The target is the NIF system FeS cluster assembly NifU C-terminal domain-containing protein from Campylobacterales.

Target sequence: MSETTTEKVDFDNMSVIQKINAVDKIIDEKIREFLHADGGDLDFIDLKETNGLTDIYISYVGACGSCASSGGTLTSIQRILNGQLETDNIRVYAV

Starting nanobody, numbered sequentially along its chain: DVQLVESGGGLVQPGGSLRLSCAASESISSIHIMAWYRQGPGEQRELVAVILNSGTTSYADSVKGRFTISRDNAKNMVYLLMSNLRPEDTAVYYCNRGRNGPWGQGTQVTVSS

Structure prediction before any mutation:
């Protein structure tokens, strides 16, 4: 363990408020740009923790042909979140 | 729709305390996350405290140990007890359910000597 303990704990050990802020940041920096290109957007609706898993609930916004609730878009969002937060424990649902 | 009305703000000296209240127009007993946010002059709104339906609380590092969030589902109220206030806590404080609007007008807290 280093003498300085400012190293960020991985996502799975974050507090609820830290998880919310981390997900918000990635949505804003990496995901909205992707959706805005197709005339869409999303709202981050809720976060729930279940047995080590973090369930993220979103709602799609906008009227574009590619702003679908298709598995491809959800899978991409989920992959980006897990990749950026270095975890396998995030699941994303559209509501 | 749930309407949320914040109150309890004011002018306080550094080191002082305030209790903010959030009155909901409907039952909050089924709402998983209730939260307090704040927005200082020229700053983005930041999440400072959350309380889950389970009673679990979580706080931003900047307020941990000084702020206490609570909820009274029977009265449809959410509270933020703020202690050892500092000038950096000066902001408009907002109550919200989870992450979505609508946002109320908020309640101004000003910490100044």
């Amino acid at each position: 363990m280093s003498e300085t303990t400012t190293e960020k704990v991985d996502f799975d050990n974050m507090s609820v408020i830290q998880k919310i802020n981390a997900v918000d940041k990635i949505i804003d920096e990496k995901i909205r740009e992707f959706l805005h290109a197709d005339g869409g957007d999303l709202d981050f609706i809720d976060l729930k923790e279940t047995n080590g898993l973090t369930d993220i609930y979103i709602s799609y916004v906008g009227a574009c042909g590619s702003c679908a609730s298709s598995g491809g878009t959800l899978t991409s969002i989920q992959r980006i979140l897990n990749g950026q937060l270095e975890t396998d424990n995030i699941r994303v649902y559209a509501v | 729709d749930v309407q949320l009305v914040e109150s309890g703000g004011g002018l306080v000296q550094p080191g002082g305390s305030l209790r903010l209240s959030c009155a909901a127009s409907e039952s909050i007993s089924s709402i998983h996350i209730m939260a307090w946010y704040r927005q200082g002059p020229g700053e983005q709104r930041e999440l400072v405290a959350v309380i889950l339906n389970s009673g679990t609380t979580s706080y931003a590092d900047s307020v941990k140990g000084r702020f206490t969030i609570s909820r009274d589902n029977a009265k449809n109220m959410v509270y933020l007890l703020m202690s050892n206030l500092r000038p950096e806590d000066t902001a408009v404080y907002y109550c919200n359910r989870g992450r979505n609007g609508p946002w109320g007008q908020g309640t101004q807290v000003t910490v100044s000597s």

All structures and binding outcomes here are predictions from modeled complexes, not measurements.

## Variant 1: positions 50 and 100

With phenylalanine in place of the binder's Val50 and histidine in place of Asn100, does predicted binding go up, go down or stay flat?

Result: Down, so the starting design remains the baseline. There, Val50 in CDR2 rests against target Val16 and Ile17, while Asn100 in CDR3 grazes target Asp43 and Phe44. The variant cannot be placed reliably. Phenylalanine may crowd the target's helix, but the two substitutions cannot be judged separately.

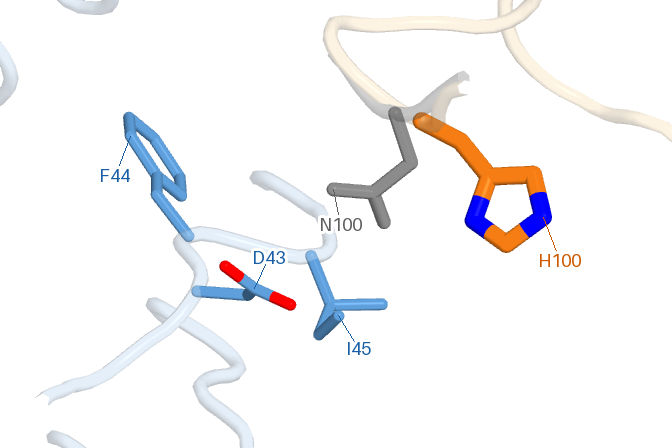
Histidine (orange) in place of Asn100 (gray), overlaid on the baseline pose near target Asp43, Phe44 and Ile45 (blue). Each close-up shows one of several predicted models, with close polar atoms joined by dashes; the text goes by what most predictions agree on, which may be fewer bonds.

## Variant 2: position 52

Would you label tyrosine in place of the binder's Leu52 a gain, a loss or neutral for predicted binding?

Result: A loss. Leu52 in CDR2 makes a hydrophobic contact with target Val16. With tyrosine, no dependable binding arrangement emerges, which suggests that a larger, more polar ring suits this spot less well.

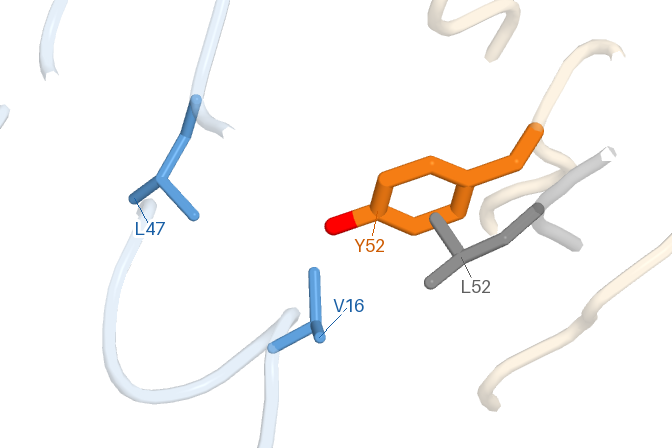
Tyrosine in place of Leu52, with target Val16 and Leu47.

## Variant 3: positions 32 and 100

If we put asparagine in place of His32 and arginine in place of Asn100, is the binder predicted to hold the target any differently?

Result: Yes, it is predicted to hold on better, and this becomes the baseline. In CDR1, His32 leans on target Lys48, whereas Asn32 lies against target Asp46, hydrogen-bonds to it through its own backbone, and bonds to the backbone of target Leu47. Arg100 turns a faint contact with target Asp43 into a salt bridge, despite the like charge of target Arg32 nearby. Either substitution could account for the gain.

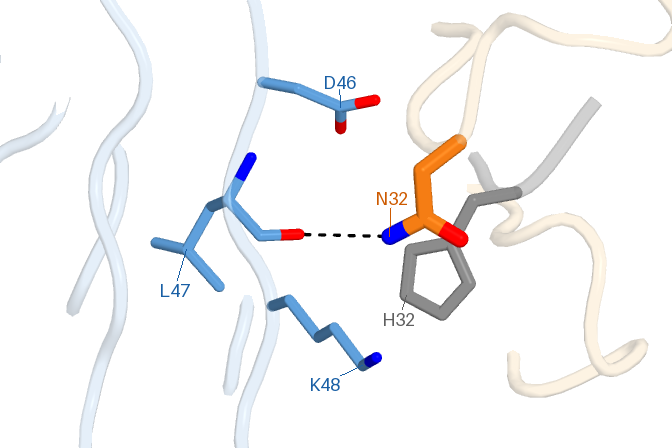
Asparagine in place of His32, with target Asp46, Leu47 and Lys48.

## Variant 4: position 50

How would you rate isoleucine in place of the binder's Val50 for predicted affinity: positive, negative or null?

Result: Negative, most likely. Val50 sits against target Ile17 in the baseline, and the variant has no trustworthy pose. Isoleucine adds just one carbon, so this position appears sensitive to size or shape.

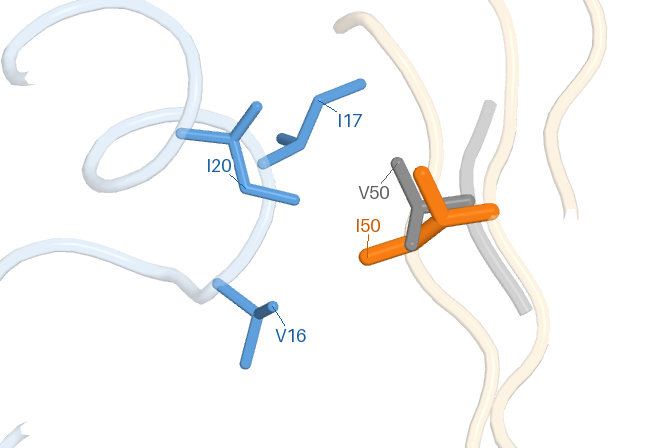
Isoleucine in place of Val50, with target Val16, Ile17 and Ile20.

## Variant 5: positions 31 and 59

Is it correct to say that threonine in place of the binder's Ile31, with tryptophan in place of Tyr59, outperforms the baseline in predicted binding?

Result: No, it underperforms. Position 31 trades a glancing contact with target Asp46 for one with Ile45, and either ring at 59 only brushes target Ile17. Binder Leu52 and Asn53 even gain contacts, with target Ile20 and Asp46 respectively, so the contacts do not explain the decline.

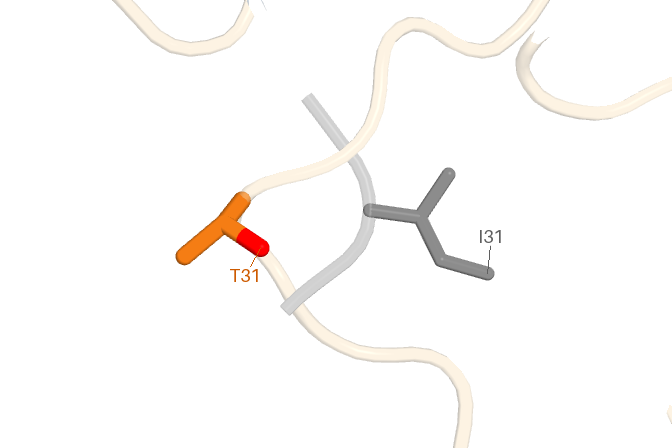
Threonine in place of Ile31, with the baseline binder overlaid on the variant's pose.

## Variant 6: positions 31 and 50

With phenylalanine in place of Ile31 and isoleucine in place of Val50, is the nanobody expected to keep, gain or lose binding?

Result: It is expected to lose binding. Phe31, like Ile31, hardly reaches target Asp46. Ile50 touches target Val16 and Ile20 as well as Ile17, yet this broader contact does not yield a better design, in keeping with the loss for Ile50 alone.

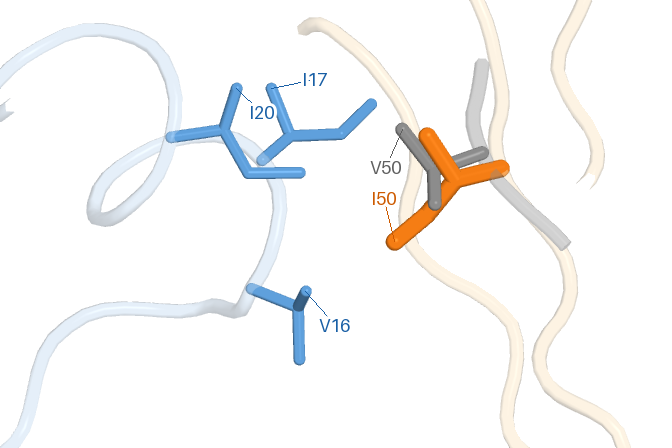
Isoleucine in place of Val50, beside target Val16, Ile17 and Ile20.

## Variant 7: position 58

Up, down or flat: how does threonine in place of the binder's Ser58 affect predicted binding?

Result: Down. Ser58 in CDR2 nestles against target Val16 and Ile17 and hydrogen-bonds to the Ile17 backbone. Threonine keeps the packing but loses that bond, perhaps because its methyl group redirects the hydroxyl. A new contact between binder Arg100 and target Arg32 evidently does not compensate.

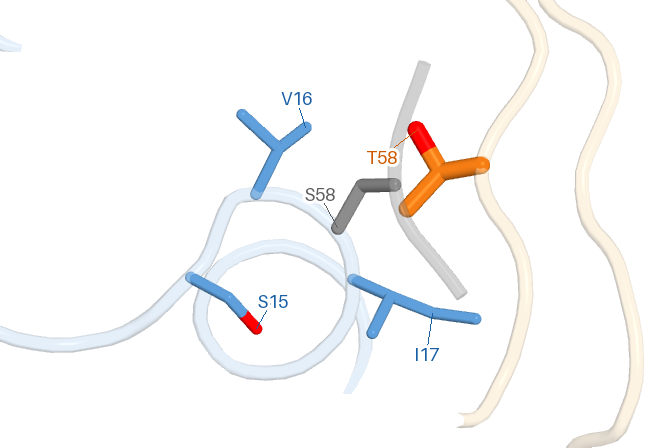
Threonine in place of Ser58, with target Ser15, Val16 and Ile17.

## Variant 8: position 33

Is glutamate in place of the binder's Ile33 a gain, a loss or neutral for modeled binding?

Result: Roughly neutral, and the baseline keeps isoleucine. Ile33 in CDR1 contacts target Ile20, Asp46 and Leu47, with a backbone hydrogen bond to Asp46. Glu33 instead meets target Phe44, near the like charge of Asp24, and binder Ser58 loses its hydrogen bond. New contacts may offset those costs: binder Asn32 bonds to the backbone of target Phe44, and binder Leu52 reaches target Phe44 and Asp46.

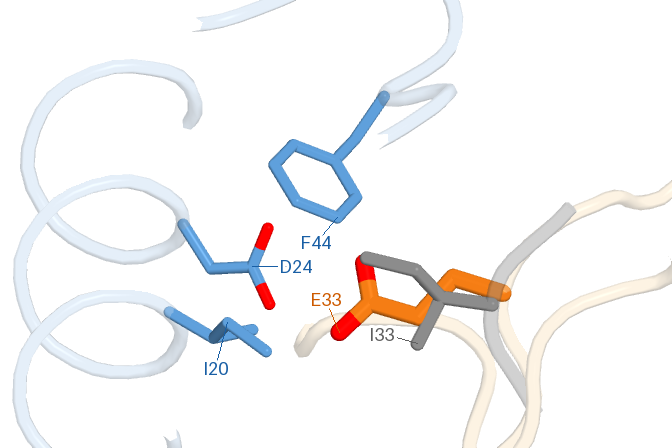
Glutamate in place of Ile33 near target Ile20, Asp24 and Phe44, with the baseline binder overlaid on the new pose.

## Variant 9: positions 31 and 50

If we put valine in place of Ile31 and arginine in place of Val50, does the binder's predicted hold change?

Result: Yes, it weakens greatly, and no reliable pose remains. Ile31 only skims target Asp46, while Val50 lies against target Ile17. A long, charged arginine on that hydrophobic surface is the likelier cause, although it is not tested alone.

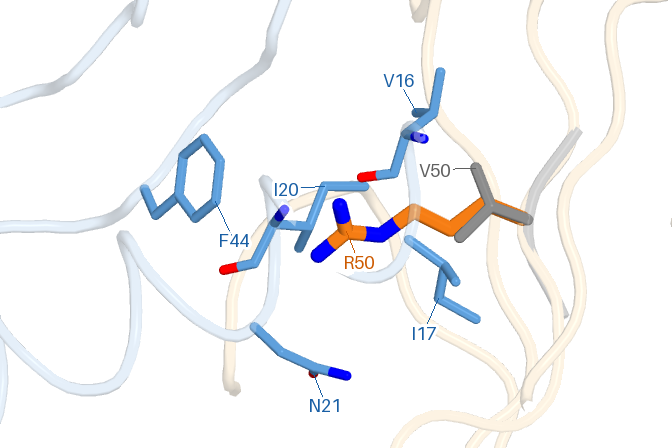
Arginine in place of Val50, overlaid on the baseline pose with target Val16, Ile17, Ile20, Asn21 and Phe44.

## Variant 10: positions 58 and 99

Is leucine in place of the binder's Ser58, together with lysine in place of Arg99, positive, negative or null for predicted affinity?

Result: Strongly negative, most likely. In the baseline, Ser58 bonds to the backbone of target Ile17, while Arg99 rests on target Phe44 and forms a salt bridge with Asp24. The variant's placement is uncertain. Leucine has no hydroxyl, and lysine lacks arginine's flat, hydrogen-bonding head, so either could be responsible.

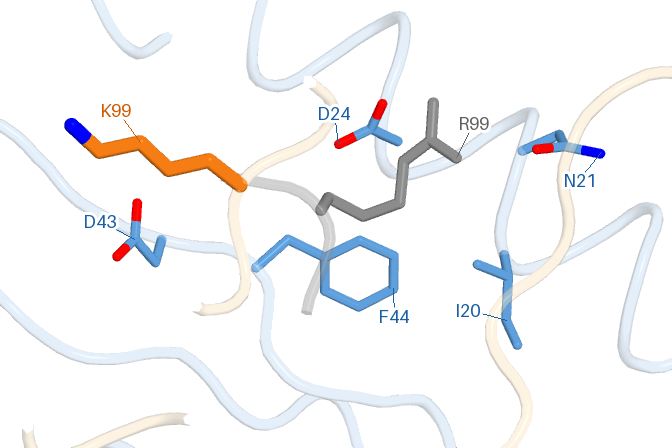
Lysine in place of Arg99, with target Ile20, Asn21, Asp24, Asp43 and Phe44.

## Variant 11: position 33

Is it fair to say that glutamine in place of the binder's Ile33 beats the baseline in predicted binding?

Result: No, it falls far short. Ile33 fits against target Ile20, Asp46 and Leu47, whereas the glutamine variant finds no convincing pose. Lost hydrophobicity is not a sufficient explanation, since the similarly shaped glutamate is tolerated.

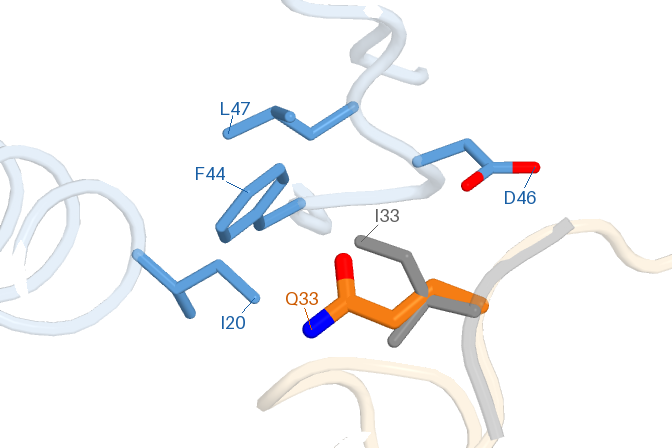
Glutamine in place of Ile33, overlaid on the baseline pose with target Ile20, Phe44, Asp46 and Leu47.

## Variant 12: position 59

Should we expect the nanobody to keep, gain or lose binding with lysine in place of Tyr59?

Result: It is predicted to lose binding. Both side chains make only marginal contact with target Ile17, so the interface offers no clear reason.

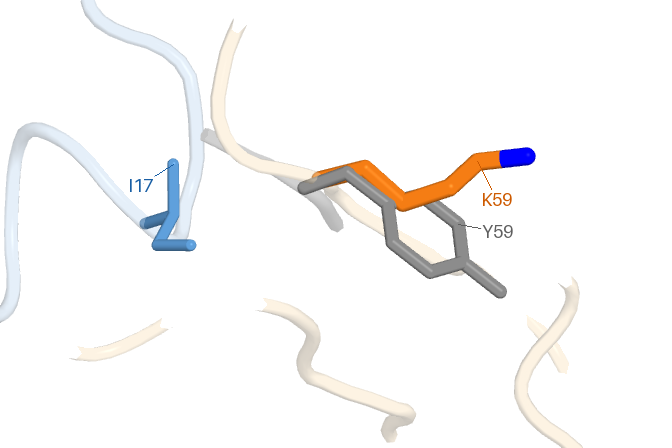
Lysine in place of Tyr59, with target Ile17.

## Variant 13: positions 33 and 58

Does predicted binding go up, go down or stay flat with valine in place of the binder's Ile33 and lysine in place of Ser58?

Result: Far down, with no credible pose. Valine shortens a side chain that reaches target Ile20, Asp46 and Leu47. Lysine puts a long, charged chain where serine fits against target Val16 and Ile17. Either change, or both, may disrupt the fit.

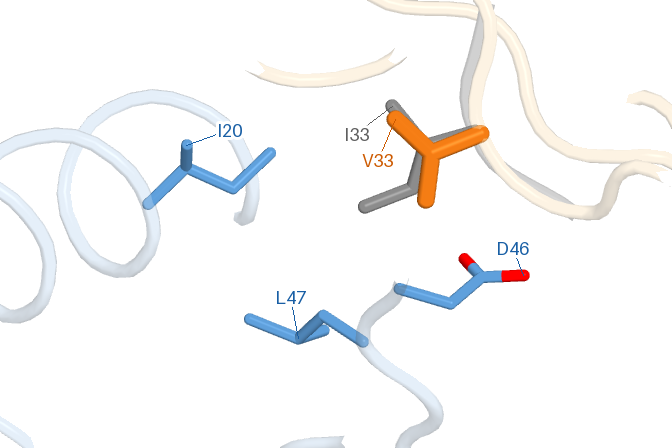
Valine in place of Ile33, overlaid on the baseline pose with target Ile20, Asp46 and Leu47.

## Variant 14: position 33

Gain, loss or neutral: which describes predicted binding with leucine in place of the binder's Ile33?

Result: Gain, and Leu33 joins the baseline. Its contacts move from target Ile20, Asp46 and Leu47 to Phe44, Ile45 and Asp46, and its backbone hydrogen-bonds to that of Ile45. Binder Leu52 now reaches target Leu47. Leucine branches farther from the backbone than isoleucine, which may help CDR1 settle along this target strand.

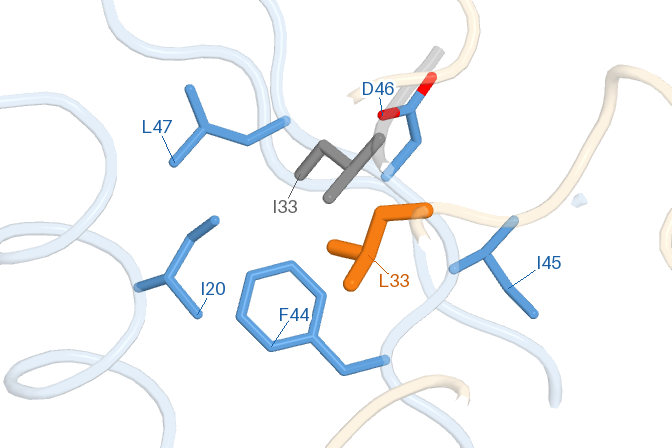
Leucine in place of Ile33, with target Ile20 and Phe44 through Leu47.

## Variant 15: positions 52 and 53

With glutamate in place of Leu52 and serine in place of Asn53, is the binder expected to hold on any differently?

Result: Yes, its predicted hold is much weaker. Leu52 touches target Val16 and Leu47, but Glu52 scarcely reaches Val16. Ser53 lacks even asparagine's faint contact with target Asp46. The pose shifts, and although binder Asn32 and Arg99 gain contacts, Leu33 loses its backbone bond to target Ile45. A charge between hydrophobic residues is a plausible cause.

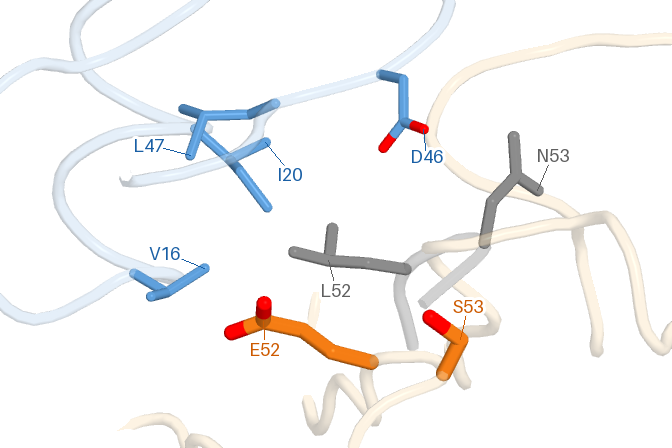
Glutamate and serine in place of Leu52 and Asn53, with target Val16, Ile20, Asp46 and Leu47.

## Variant 16: position 32

Would you rate tryptophan in place of the binder's Asn32 as positive, negative or null for computed affinity?

Result: Positive, most likely, and Trp32 enters the baseline. With Leu33 beside it, Asn32 merely grazes target Ile45. Tryptophan covers both Asp43 and Ile45, suggesting that its broad ring uses strand surface that asparagine leaves open. Binder Ile31 also settles onto target Ile45, and binder Arg99 gains a hydrogen bond to target Asn21.

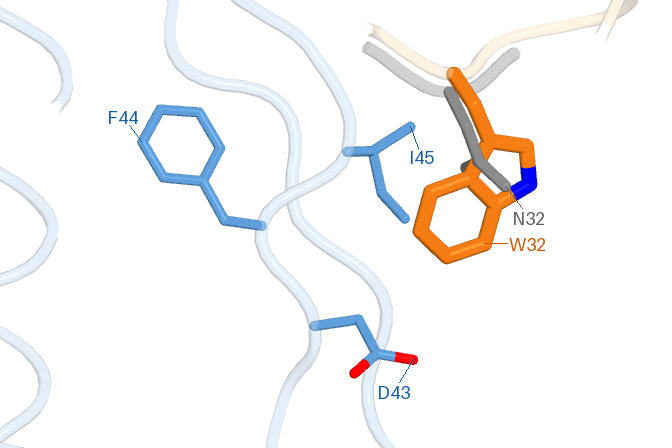
Tryptophan in place of Asn32, with target Asp43, Phe44 and Ile45.

## Variant 17: positions 33 and 53

Is it correct that lysine in place of the binder's Leu33, with serine in place of Asn53, outperforms the baseline in predicted binding?

Result: Yes, it does, and both substitutions carry forward. Lys33 keeps leucine's contacts and backbone pairing, while also reaching target Ile20 and hydrogen-bonding to the Phe44 backbone. Its long carbon stem can pack while its tip stays available for polar partners. Ser53 retains the backbone hydrogen bond to target Asp46 and adds a side-chain bond.

Elsewhere, binder Arg99 trades its bonds to target Asn21 and Asp24 for a salt bridge with Asp28. Binder Leu47 gains contact with target Ile20, and binder Arg100 with target Asp41. Neither substitution can be credited alone.

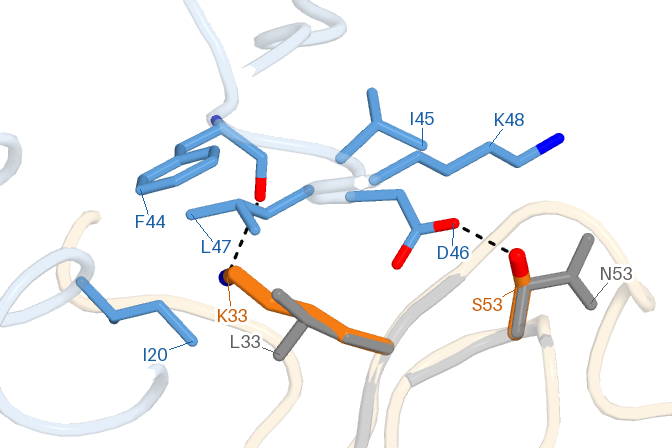
Lysine and serine in place of Leu33 and Asn53, with target Ile20 and Phe44 through Lys48.

## Variant 18: position 59

With aspartate in place of Tyr59, is the nanobody expected to keep, gain or lose binding?

Result: It is expected to keep about the same binding, and Tyr59 stays in the baseline. Both residues only brush target Ile17. The contacts do not show why aspartate is tolerated when lysine, on an earlier baseline, is not.

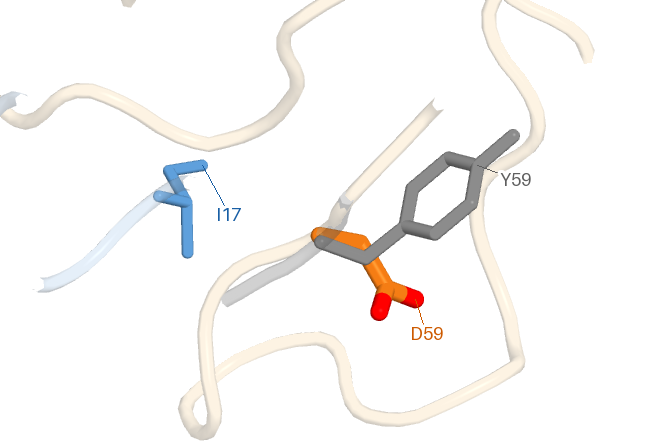
Aspartate in place of Tyr59, with target Ile17.

## What this target wants from a binder

The best design is variant 17, predicted to bind far better than the start. It carries the substitutions Trp32, Lys33, Ser53 and Arg100.

Final sequence: DVQLVESGGGLVQPGGSLRLSCAASESISSIWKMAWYRQGPGEQRELVAVILSSGTTSYADSVKGRFTISRDNAKNMVYLLMSNLRPEDTAVYYCNRGRRGPWGQGTQVTVSS

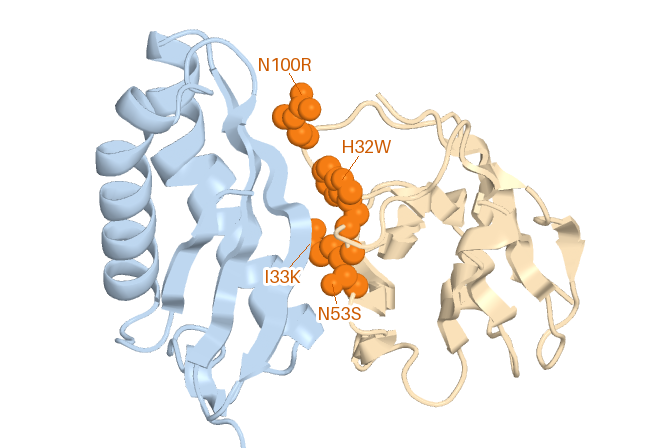
The final complex, with the target pale blue, the binder pale orange and side chains that differ from the start as orange spheres.

The predictions favor a binder that covers both the target's helix around Val16, Ile17 and Ile20 and its strand from Asp41 to Leu47. On the helix, they favor modest aliphatic side chains: the binder's framework Leu47, Val50 and Leu52. Beside them, binder Ser58 supplies a small hydroxyl for the backbone of target Ile17.

Along the strand, the favored binder has a broad aromatic ring at 32, supported by Ile31, and leucine or lysine at 33 pairing its backbone with target Ile45. Lys33 together with Ser53, which bonds to target Asp46, fares best. Binder arginines at 99 and 100 form salt bridges with target Asp28 and Asp43.

The predictions argue against enlarging binder Val50, putting tyrosine or glutamate at 52, replacing Ser58, or using glutamine at 33 or lysine at 59, though some of this evidence comes from paired substitutions. Even one extra carbon at 50 or 58 lowers predicted binding.